A loop tryptophan stands out at the site examined here on [ribosomal protein bS18]-alanine N-acetyltransferase from Acidobacteriota. The site also takes in a loop tyrosine, part of a helix, and several strands bearing both nonpolar and charged side chains. All structures and outcomes described here were computed, so statements about binding express the predicted quality of the interface and rest on no experiment.

Target sequence: MAALPEGYVIRQARREDVPEVARLEAVAFPDPWPAHLYLTEVGQPLRFQRVVCDGQGVLVAYLFACWQVDELHILKVATSPLHEGRGLATTLLEAAREEALRRRGRGVILEVRPSNRRAFALYRRLGYAAIGRRPRYYSDGEDAIVMFLSLANAS

Starting minibinder, 92 residues: GIDRSVEKNGTRKRFVLSPERILIVSYEKGGKRASLRFDLSKVPSNEKDFLKAVFSDVLHRFYEAMLEAGLTEEEAKEAARFAKAAFRLVAN

This is the structural model for those sequences.
């Protein structure tokens, strides 16, 4: 398992993080959430919301997930392009898996663009399996691959 | 609109999507019942990730309503999975 490099800190997201999350969101996704939706989401019950900050306290990665009863659904995960290749997304995803295990969830679920080969490969390495496809899921008409990490055999 | 129901082993599950884009899901077993109502018209159809977040709150209340009605935790999880499947069908 990848550990965070020296200087990085992972912590719970908070409302004052939203401007920096929104800025990263605009770079990371073609159809970003607007800031006011993040403000509504942060701190709601039954969420798993983490950020990673560098040694200067700059927010450089985040993961937002919500519980749908016994499944943890990752809504957004991103790393600043300047901080890629350092295991930040892996750390966030492993934290989500550990939370799902602690809450005795059946698994973790997400959608990913087929064109996002780096993310798809990462999820595959972390044990996610493709379980479906949602046609024209994204706003530009791209399908989503639905990926699921089963925790049934991990308990 | 869509209106689907399943009745099996004393369980009745149903979901309806109205022309106004109101999703209603109901679950009943042994005289114990609850329902979920979700208004799809209040969320832009092109922001699927946001729909999932908003729906998760409604889904949790449905799960809690099932438990308060006296269903077991396992039955409430089944009801919630049915509601999530209905949402996935009608939100796509």
């Amino acid at each position: 398992m990848a550990a965070l490099p020296e200087g990085y800190v992972i912590r719970q997201a908070r409302r004052e993080d939203v401007p920096e999350v929104a800025r990263l969101e605009a770079v990371a996704f073609p159809d970003p959430w607007p800031a006011h939706l993040y403000l509504t989401e942060v701190g709601q019950p039954l969420r798993f919301q983490r950020v990673v900050c560098d040694g200067q306290g700059v927010l450089v990665a985040y993961l937002f997930a919500c519980w749908q009863v016994d499944e943890l659904h990752i809504l957004k995960v991103a790393t600043s392009p300047l901080h890629e290749g350092r295991g930040l997304a892996t750390t966030l995803l492993e934290a989500a898996r550990e939370e799902a295990l602690r809450r005795r969830g059946r698994g973790v679920i997400l959608e990913v663009r087929p064109s996002n080969r780096r993310a798809f490969a990462l999820y595959r390495r972390l044990g996610y399996a493709a379980i479906g496809r949602r046609p024209r899921y994204y706003s530009d008409g791209e399908d989503a691959i639905v990926m699921f990490l089963s925790l049934a055999n991990a308990s | 609109g869509i209106d689907r129901s399943v009745e099996k082993n004393g369980t009745r599950k149903r979901f309806v999507l109205s022309p106004e884009r109101i999703l209603i899901v109901s679950y009943e077993k042994g005289g114990k019942r609850a329902s979920l109502r979700f208004d799809l018209s209040k969320v832009p159809s092109n922001e699927k990730d946001f729909l999932k977040a908003v729906f998760s709150d409604v889904l949790h209340r449905f799960y809690e309503a099932m438990l308060e009605a006296g269903l077991t935790e396992e039955e409430a999880k089944e009801a919630a999975r049915f509601a999530k499947a209905a949402f996935r069908l009608v939100a796509n």

The starting binder met the target mainly through its first helix, where Asp49, Lys52 and Asp57 formed salt bridges with target Lys76, Glu111 and Arg47, respectively. Its second helix lay against the target segment from Gln68 to Glu71. All changes were made in the binder.

The first step, F50Y+H60N, altered two residues of the first helix: Phe50, which rested on target Leu37, and His60, which rested on target Leu46. The pair was predicted to stabilize the complex greatly and became the running best. Tyr50 reached target Trp33 and Glu41 as well as Leu37, while Asn60 kept the Leu46 contact and hydrogen-bonded to the backbone of target Trp67 and Val69. These gains apparently outweighed the loss of a salt bridge between binder Arg81 and target Asp70, although neither change was tested alone.

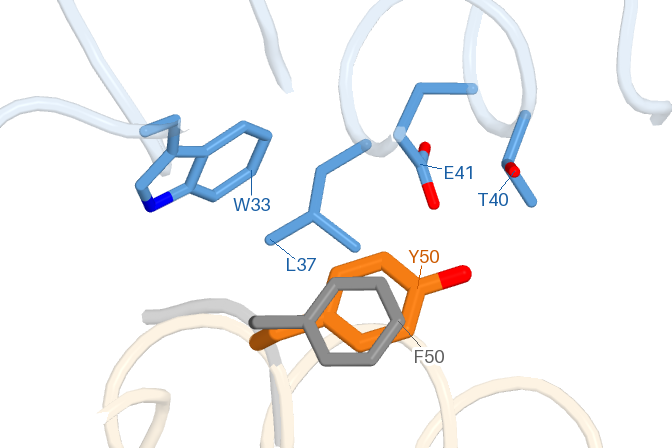
F50Y is shown with target Trp33, Leu37, Thr40 and Glu41, with the old side chain in gray, the new one in orange and target residues in blue. The close-ups each come from a single predicted structure, whose polar contacts are dashed; the text follows the consensus of the predictions, so the two can differ.

Y63M replaced a first-helix tyrosine that lay against target Val69. The variant was predicted to bind far worse. Met63 still touched Val69, but binder Asn60 lost its hydrogen bond to target Trp67, and binder Lys77 left target Asp70. The rigid ring may have supported neighboring contacts in a way that flexible methionine could not.

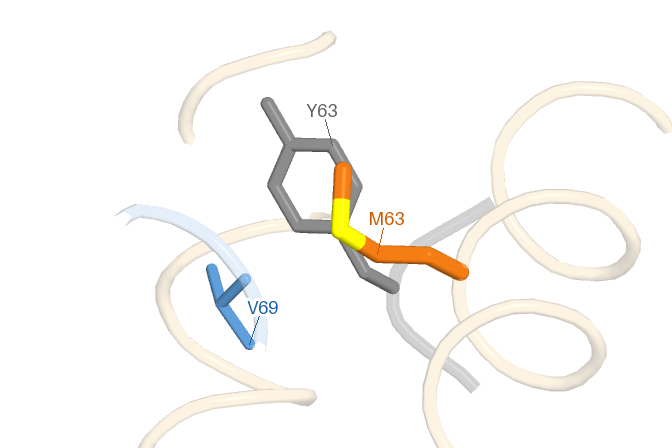
Y63M is shown beside target Val69.

K48L+D57K changed Lys48, which leaned on target Tyr137, and Asp57, the partner of target Arg47. This combination was predicted to be strongly deleterious. Leu48 retained the Tyr137 contact, whereas Lys57 only grazed target Gln44. Replacing a salt bridge with a positive charge near an arginine was the likelier cause, but a cost from Leu48 could not be excluded.

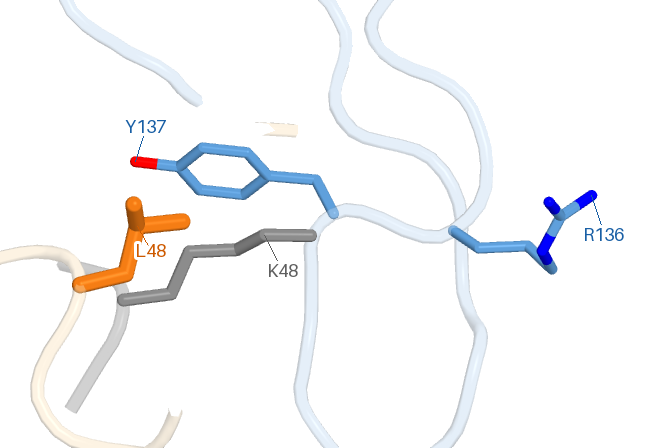
K48L is shown with target Arg136 and Tyr137.

Y50H+F82Y paired a change at Tyr50, which touched target Trp33, Leu37 and Glu41, with one at Phe82, a second-helix residue without a lasting target contact. The step was predicted to be neutral and was not carried forward. His50 touched only Leu37, Tyr82 stayed off the target, and binder Asp49 lost its hydrogen bond to target Tyr137. The wider reach of Tyr50 thus seemed dispensable in this pairing.

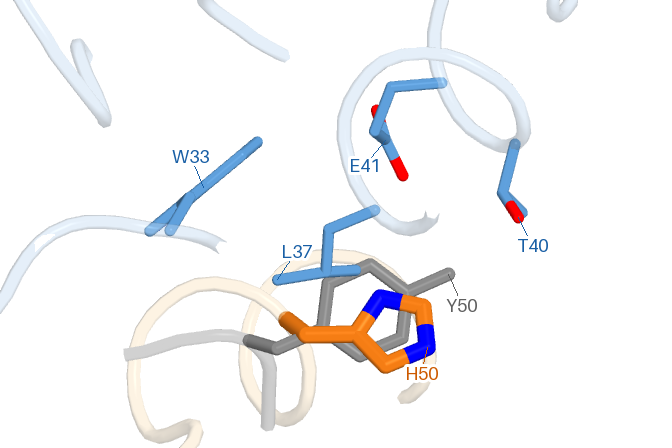
Y50H is shown among target Trp33, Leu37, Thr40 and Glu41.

In D57H+L59Y, the residues replaced were Asp57, paired with target Arg47, and Leu59, nestled against target Gln68 and Val69. The variant was far inferior by the score. It could not be placed reliably on the target, so its contacts were unknown. Loss of the salt bridge would fit the earlier result with Lys57, although crowding by the larger Tyr59 was also plausible.

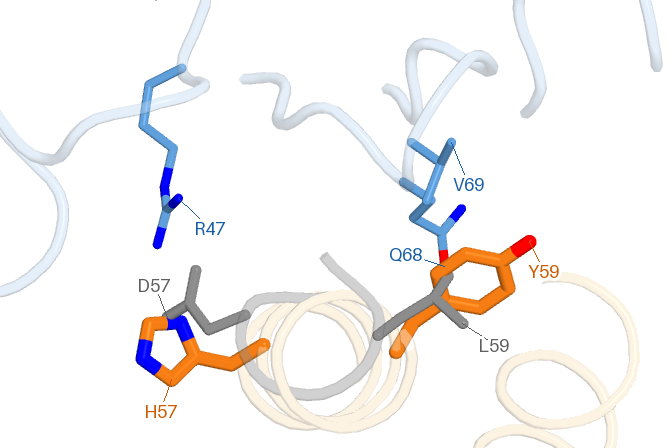
L59Y and D57H are shown with target Arg47, Gln68 and Val69.

E47K+Y50D reversed the charge of Glu47, a loop residue touching target Leu37, and removed the Tyr50 ring from target Trp33, Leu37 and Glu41. The changes were predicted to destabilize the complex. Lys47 merely brushed target Pro32 and Pro34, while Asp50 hydrogen-bonded to Trp33 and still touched Leu37. A carboxylate may have been poorly suited to a partly nonpolar patch bordered by Glu41, but the two effects were not separated.

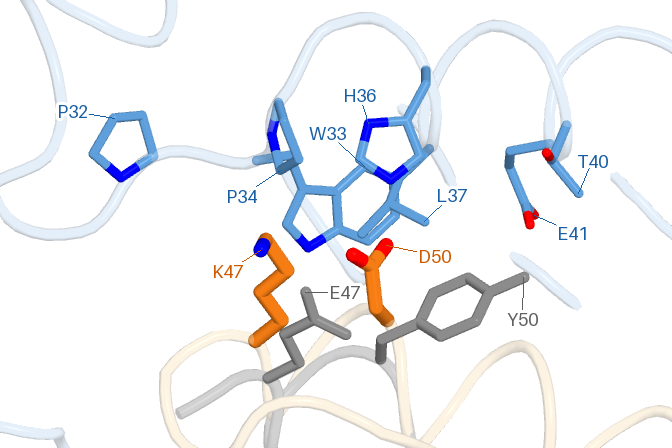
Y50D and E47K are shown with target Pro32, Trp33, Pro34, Leu37 and Glu41.

Y50S+N60S shortened both Tyr50, on the patch around target Leu37, and Asn60, which touched target Leu46 and bonded to the backbone of Trp67 and Val69. Predicted binding was far worse, and no dependable model of the complex emerged. Serine would cover less surface than tyrosine and was probably too short to reproduce the asparagine's hydrogen bonds. Either loss could have contributed.

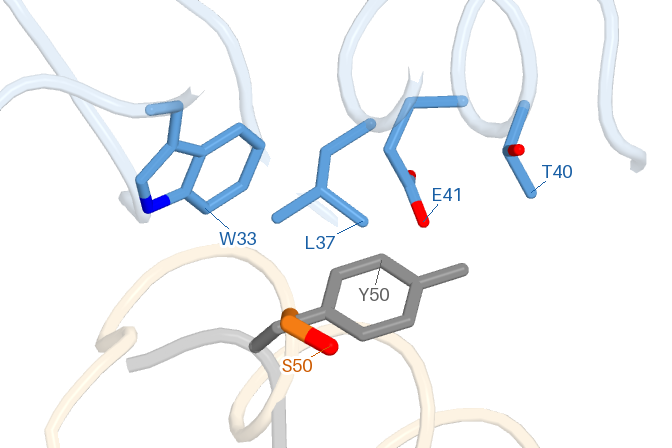
Y50S is laid onto the earlier design's pose, with target Trp33, Leu37, Thr40 and Glu41.

Y63W enlarged the aromatic side chain that lay on target Val69. This single change was predicted to destabilize the complex severely and left the binder's position uncertain. An aromatic ring alone was evidently insufficient here, perhaps because the bulkier indole did not fit the space occupied by tyrosine.

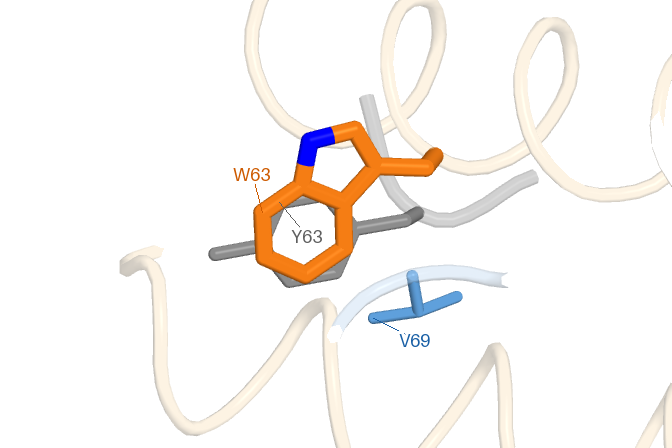
Y63W is shown next to target Val69.

D49E lengthened a first-helix aspartate that touched target Trp33 and hydrogen-bonded to target Tyr137. It was level with the running best by the score and was not kept. Glu49 formed a salt bridge with target Lys76 and rested against Tyr137, suggesting that the longer acid exchanged one set of contacts for another of similar value.

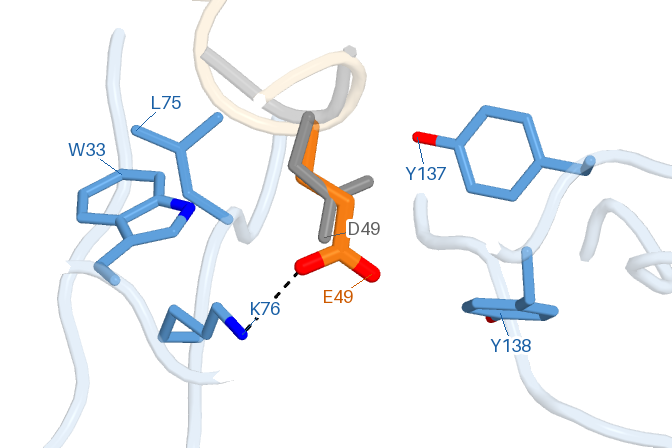
D49E is shown with target Trp33, Leu75, Lys76, Tyr137 and Tyr138.

E47M+K77D altered Glu47, next to target Leu37, and Lys77, which extended from the second helix to target Asp70. The pair was predicted to be highly deleterious. The model gave no trustworthy placement, so contacts could not explain the result. Repulsion between the new Asp77 and target Asp70 was a reasonable inference, while the effect of Met47 remained unknown.

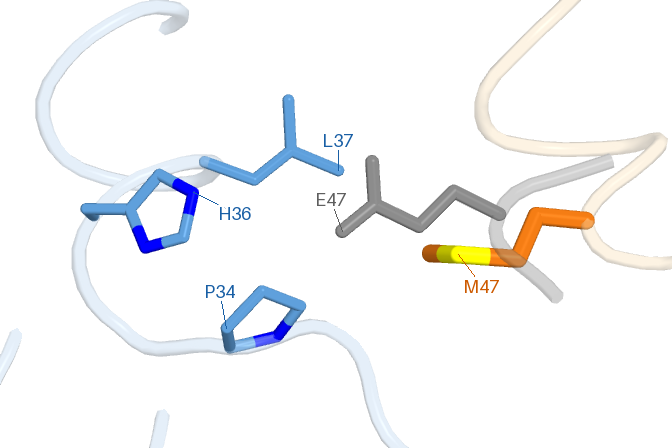
E47M is shown with target Pro34, His36 and Leu37.

I24V+E68A trimmed Ile24 in the binder's third strand and Glu68 in its first helix, neither of which held a target contact. Predicted binding was essentially unchanged, and the running best stood. Both new residues also remained clear of the target, which probably explained the tolerance. A hydrogen bond appeared between binder Tyr50 and target Glu41 without evident benefit.

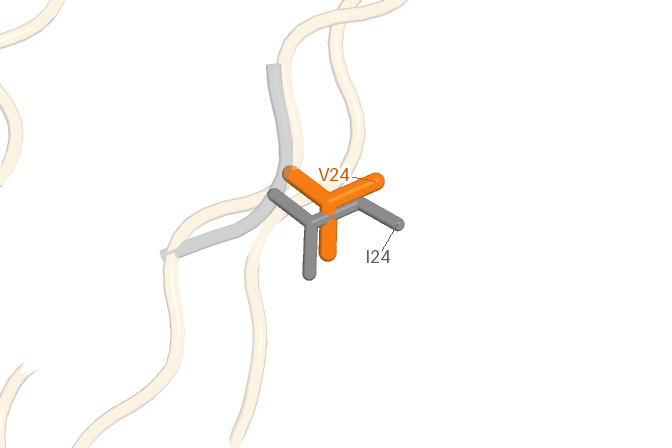
I24V is shown with no target residue near enough to be drawn.

Y63V put a short, branched side chain in place of the tyrosine on target Val69. The result was far inferior by the score. Val63 no longer reached the target, and binder Leu59 lost its hold on target Gln68 and Val69. Contacts gained elsewhere, including a salt bridge from binder Arg81 to target Asp70, did not compensate. Together with methionine and tryptophan, valine pointed to a need for the particular size and shape of tyrosine.

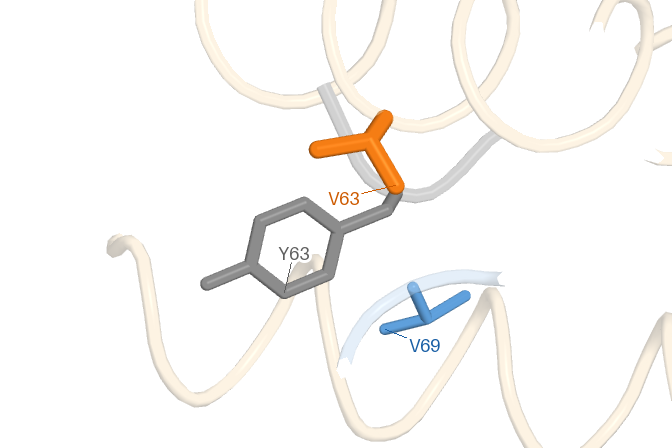
Y63V is shown with target Val69.

N92T changed the binder's C-terminal residue, which hydrogen-bonded to the backbone of target Pro135. It was predicted to be neutral and was set aside. Thr92 made only glancing contact with Pro135, and binder Ser56 settled against target Gln68. The terminal hydrogen bond probably contributed little, as is common at mobile chain ends.

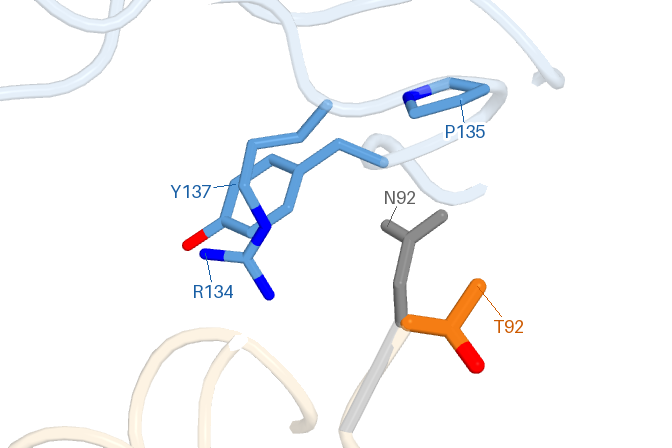
N92T is shown with target Arg134, Pro135 and Tyr137.

N92R replaced the same asparagine, bonded to target Pro135, with a long basic residue. The variant was predicted to bind about as well as the running best, which was retained. Arg92 lay near the like charge of target Arg136 at no apparent cost, perhaps because solvent and terminal flexibility softened the repulsion.

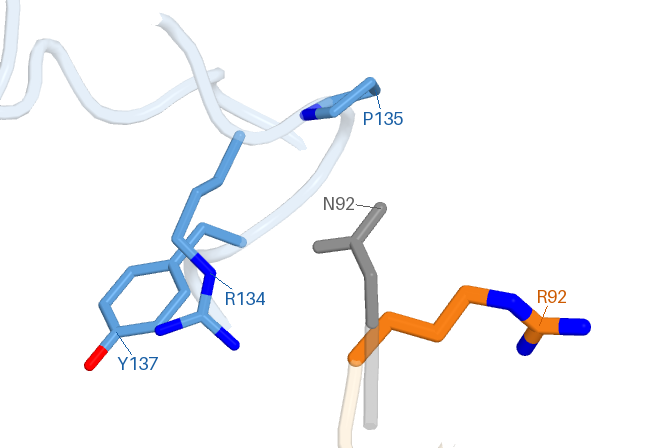
N92R is shown beside target Arg134, Pro135 and Tyr137.

Y50I+S56D exchanged Tyr50, on target Trp33, Leu37 and Glu41, and Ser56, a first-helix residue hydrogen-bonded to target Gln68. Predicted stability hardly moved, and the pair was not adopted. Ile50 only skimmed Trp33 and Leu37. Asp56, however, lay against target Cys66, Gln68 and His73 and hydrogen-bonded to the latter two. A gain at position 56 may have offset a loss at position 50, or both effects may have been small.

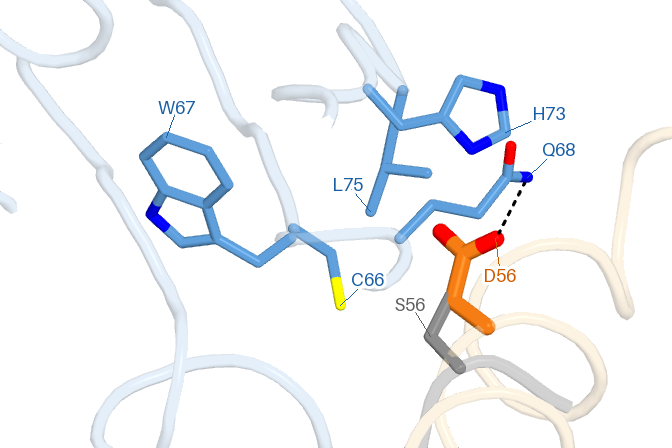
S56D is shown with target Cys66, Trp67, Gln68, His73 and Leu75.

K52I+A91S involved both helices. Lys52 touched target Leu75, formed a salt bridge with Glu111 and hydrogen-bonded to Tyr137, whereas Ala91 had no persistent contact. The step was predicted to be beneficial and gave the new running best. Ile52 sat against target His73, Leu75 and Tyr137, and Ser91 lightly touched target Arg134. Binder Lys48 gained a hydrogen bond to the backbone of target Arg136, and binder Asp49 switched its hydrogen bond from target Tyr137 to Trp33. Isoleucine may have filled the space between two rings and a leucine without the cost of burying a charge, although its share of the gain was not isolated.

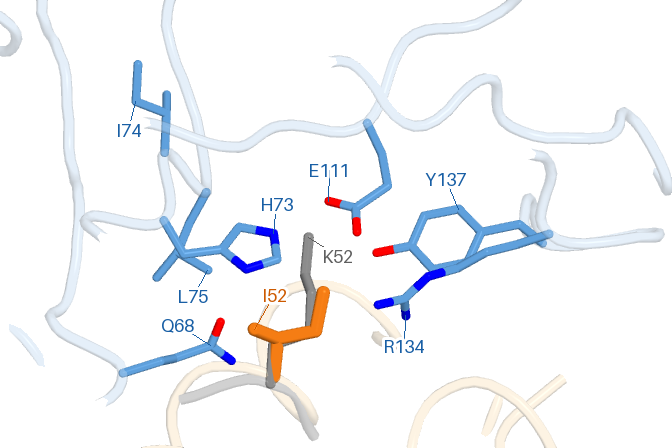
K52I is shown with target His73, Leu75, Glu111, Arg134 and Tyr137.

F87Y+R88Y changed two second-helix residues that made faint contacts, Phe87 with target Arg134 and Arg88 with target Ile109 and Arg134. The variant was comparable by the score and was not carried forward. Tyr88 rested on Arg134 and Tyr87 made no lasting contact. Elsewhere, binder Tyr50 gained contact with target Glu41 while binder Ile52 lost target Tyr137, so small gains and losses may have cancelled.

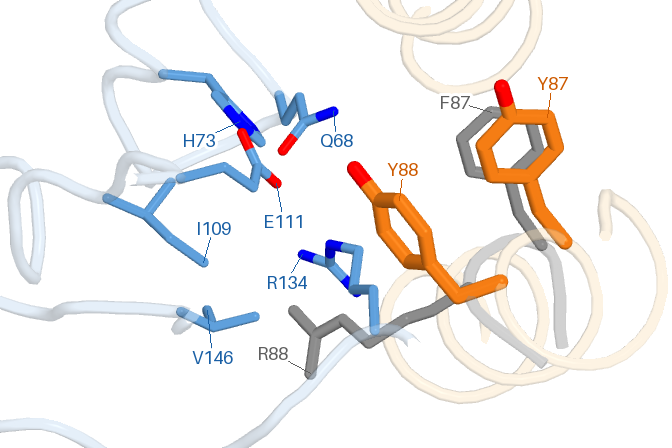
R88Y and F87Y are shown with target Gln68, His73, Ile109, Glu111, Arg134 and Val146.

E47L replaced the loop glutamate that lay against target Leu37. The variant was predicted to bind better and became the running best. Leu47 made light contacts along target Asp31, Pro32, Trp33, Pro34 and Leu37. Binder Tyr50 gained contact with target Glu41, and binder Lys77 formed a salt bridge with target Asp70. Leucine probably suited this largely nonpolar stretch better than glutamate and removed a negative charge near Asp31, although such light contacts explained the gain only in part.

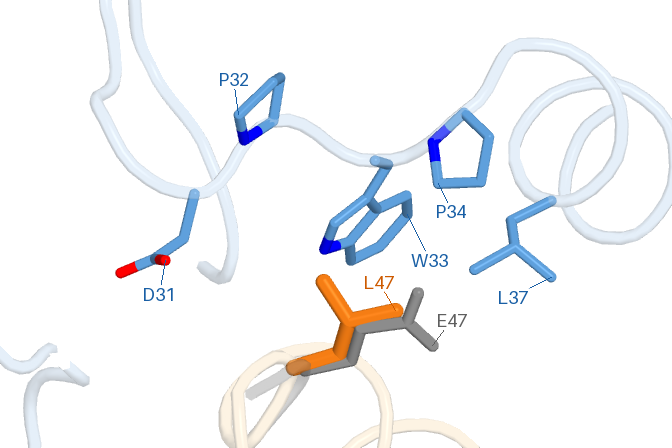
E47L is shown with target Asp31, Pro32, Trp33, Pro34 and Leu37.

The best design overall carried E47L+F50Y+K52I+H60N+A91S. It was far superior to the start by the score, and its interface was predicted with confidence.

Final sequence: GIDRSVEKNGTRKRFVLSPERILIVSYEKGGKRASLRFDLSKVPSNLKDYLIAVFSDVLNRFYEAMLEAGLTEEEAKEAARFAKAAFRLVSN

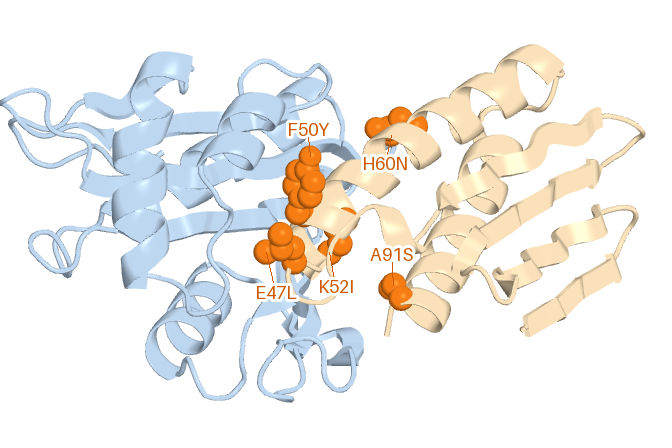
The final complex is shown with the target in pale blue, the binder in pale orange and the side chains that differ from the start as orange spheres.

Taken together, the predictions favored a binder whose first helix fitted closely around target Trp67 to Val69. That meant an asparagine at binder position 60 to hydrogen-bond to the backbone, a leucine at 59 and, on the clearest evidence, a tyrosine at 63. They also favored nonpolar side chains at 47, beside target Trp33 and Leu37, and at 52, among target His73, Leu75 and Tyr137. Position 50 carried tyrosine but accepted histidine or isoleucine in paired changes. The preferred designs matched the target's charges, with an acid at 49 near target Lys76, an aspartate at 57 facing target Arg47, and lysines at 77 and 84 facing target Asp70 and Glu71.

The predictions argued against methionine, tryptophan or valine at binder position 63. With less certainty, because the changes came in pairs, they also argued against removing the acid at 57, placing an acid at 77, enlarging 59, shortening 60, or using a small polar residue at 50. The changes tried at binder positions 24, 68, 82, 87, 88 and 92 made little predicted difference.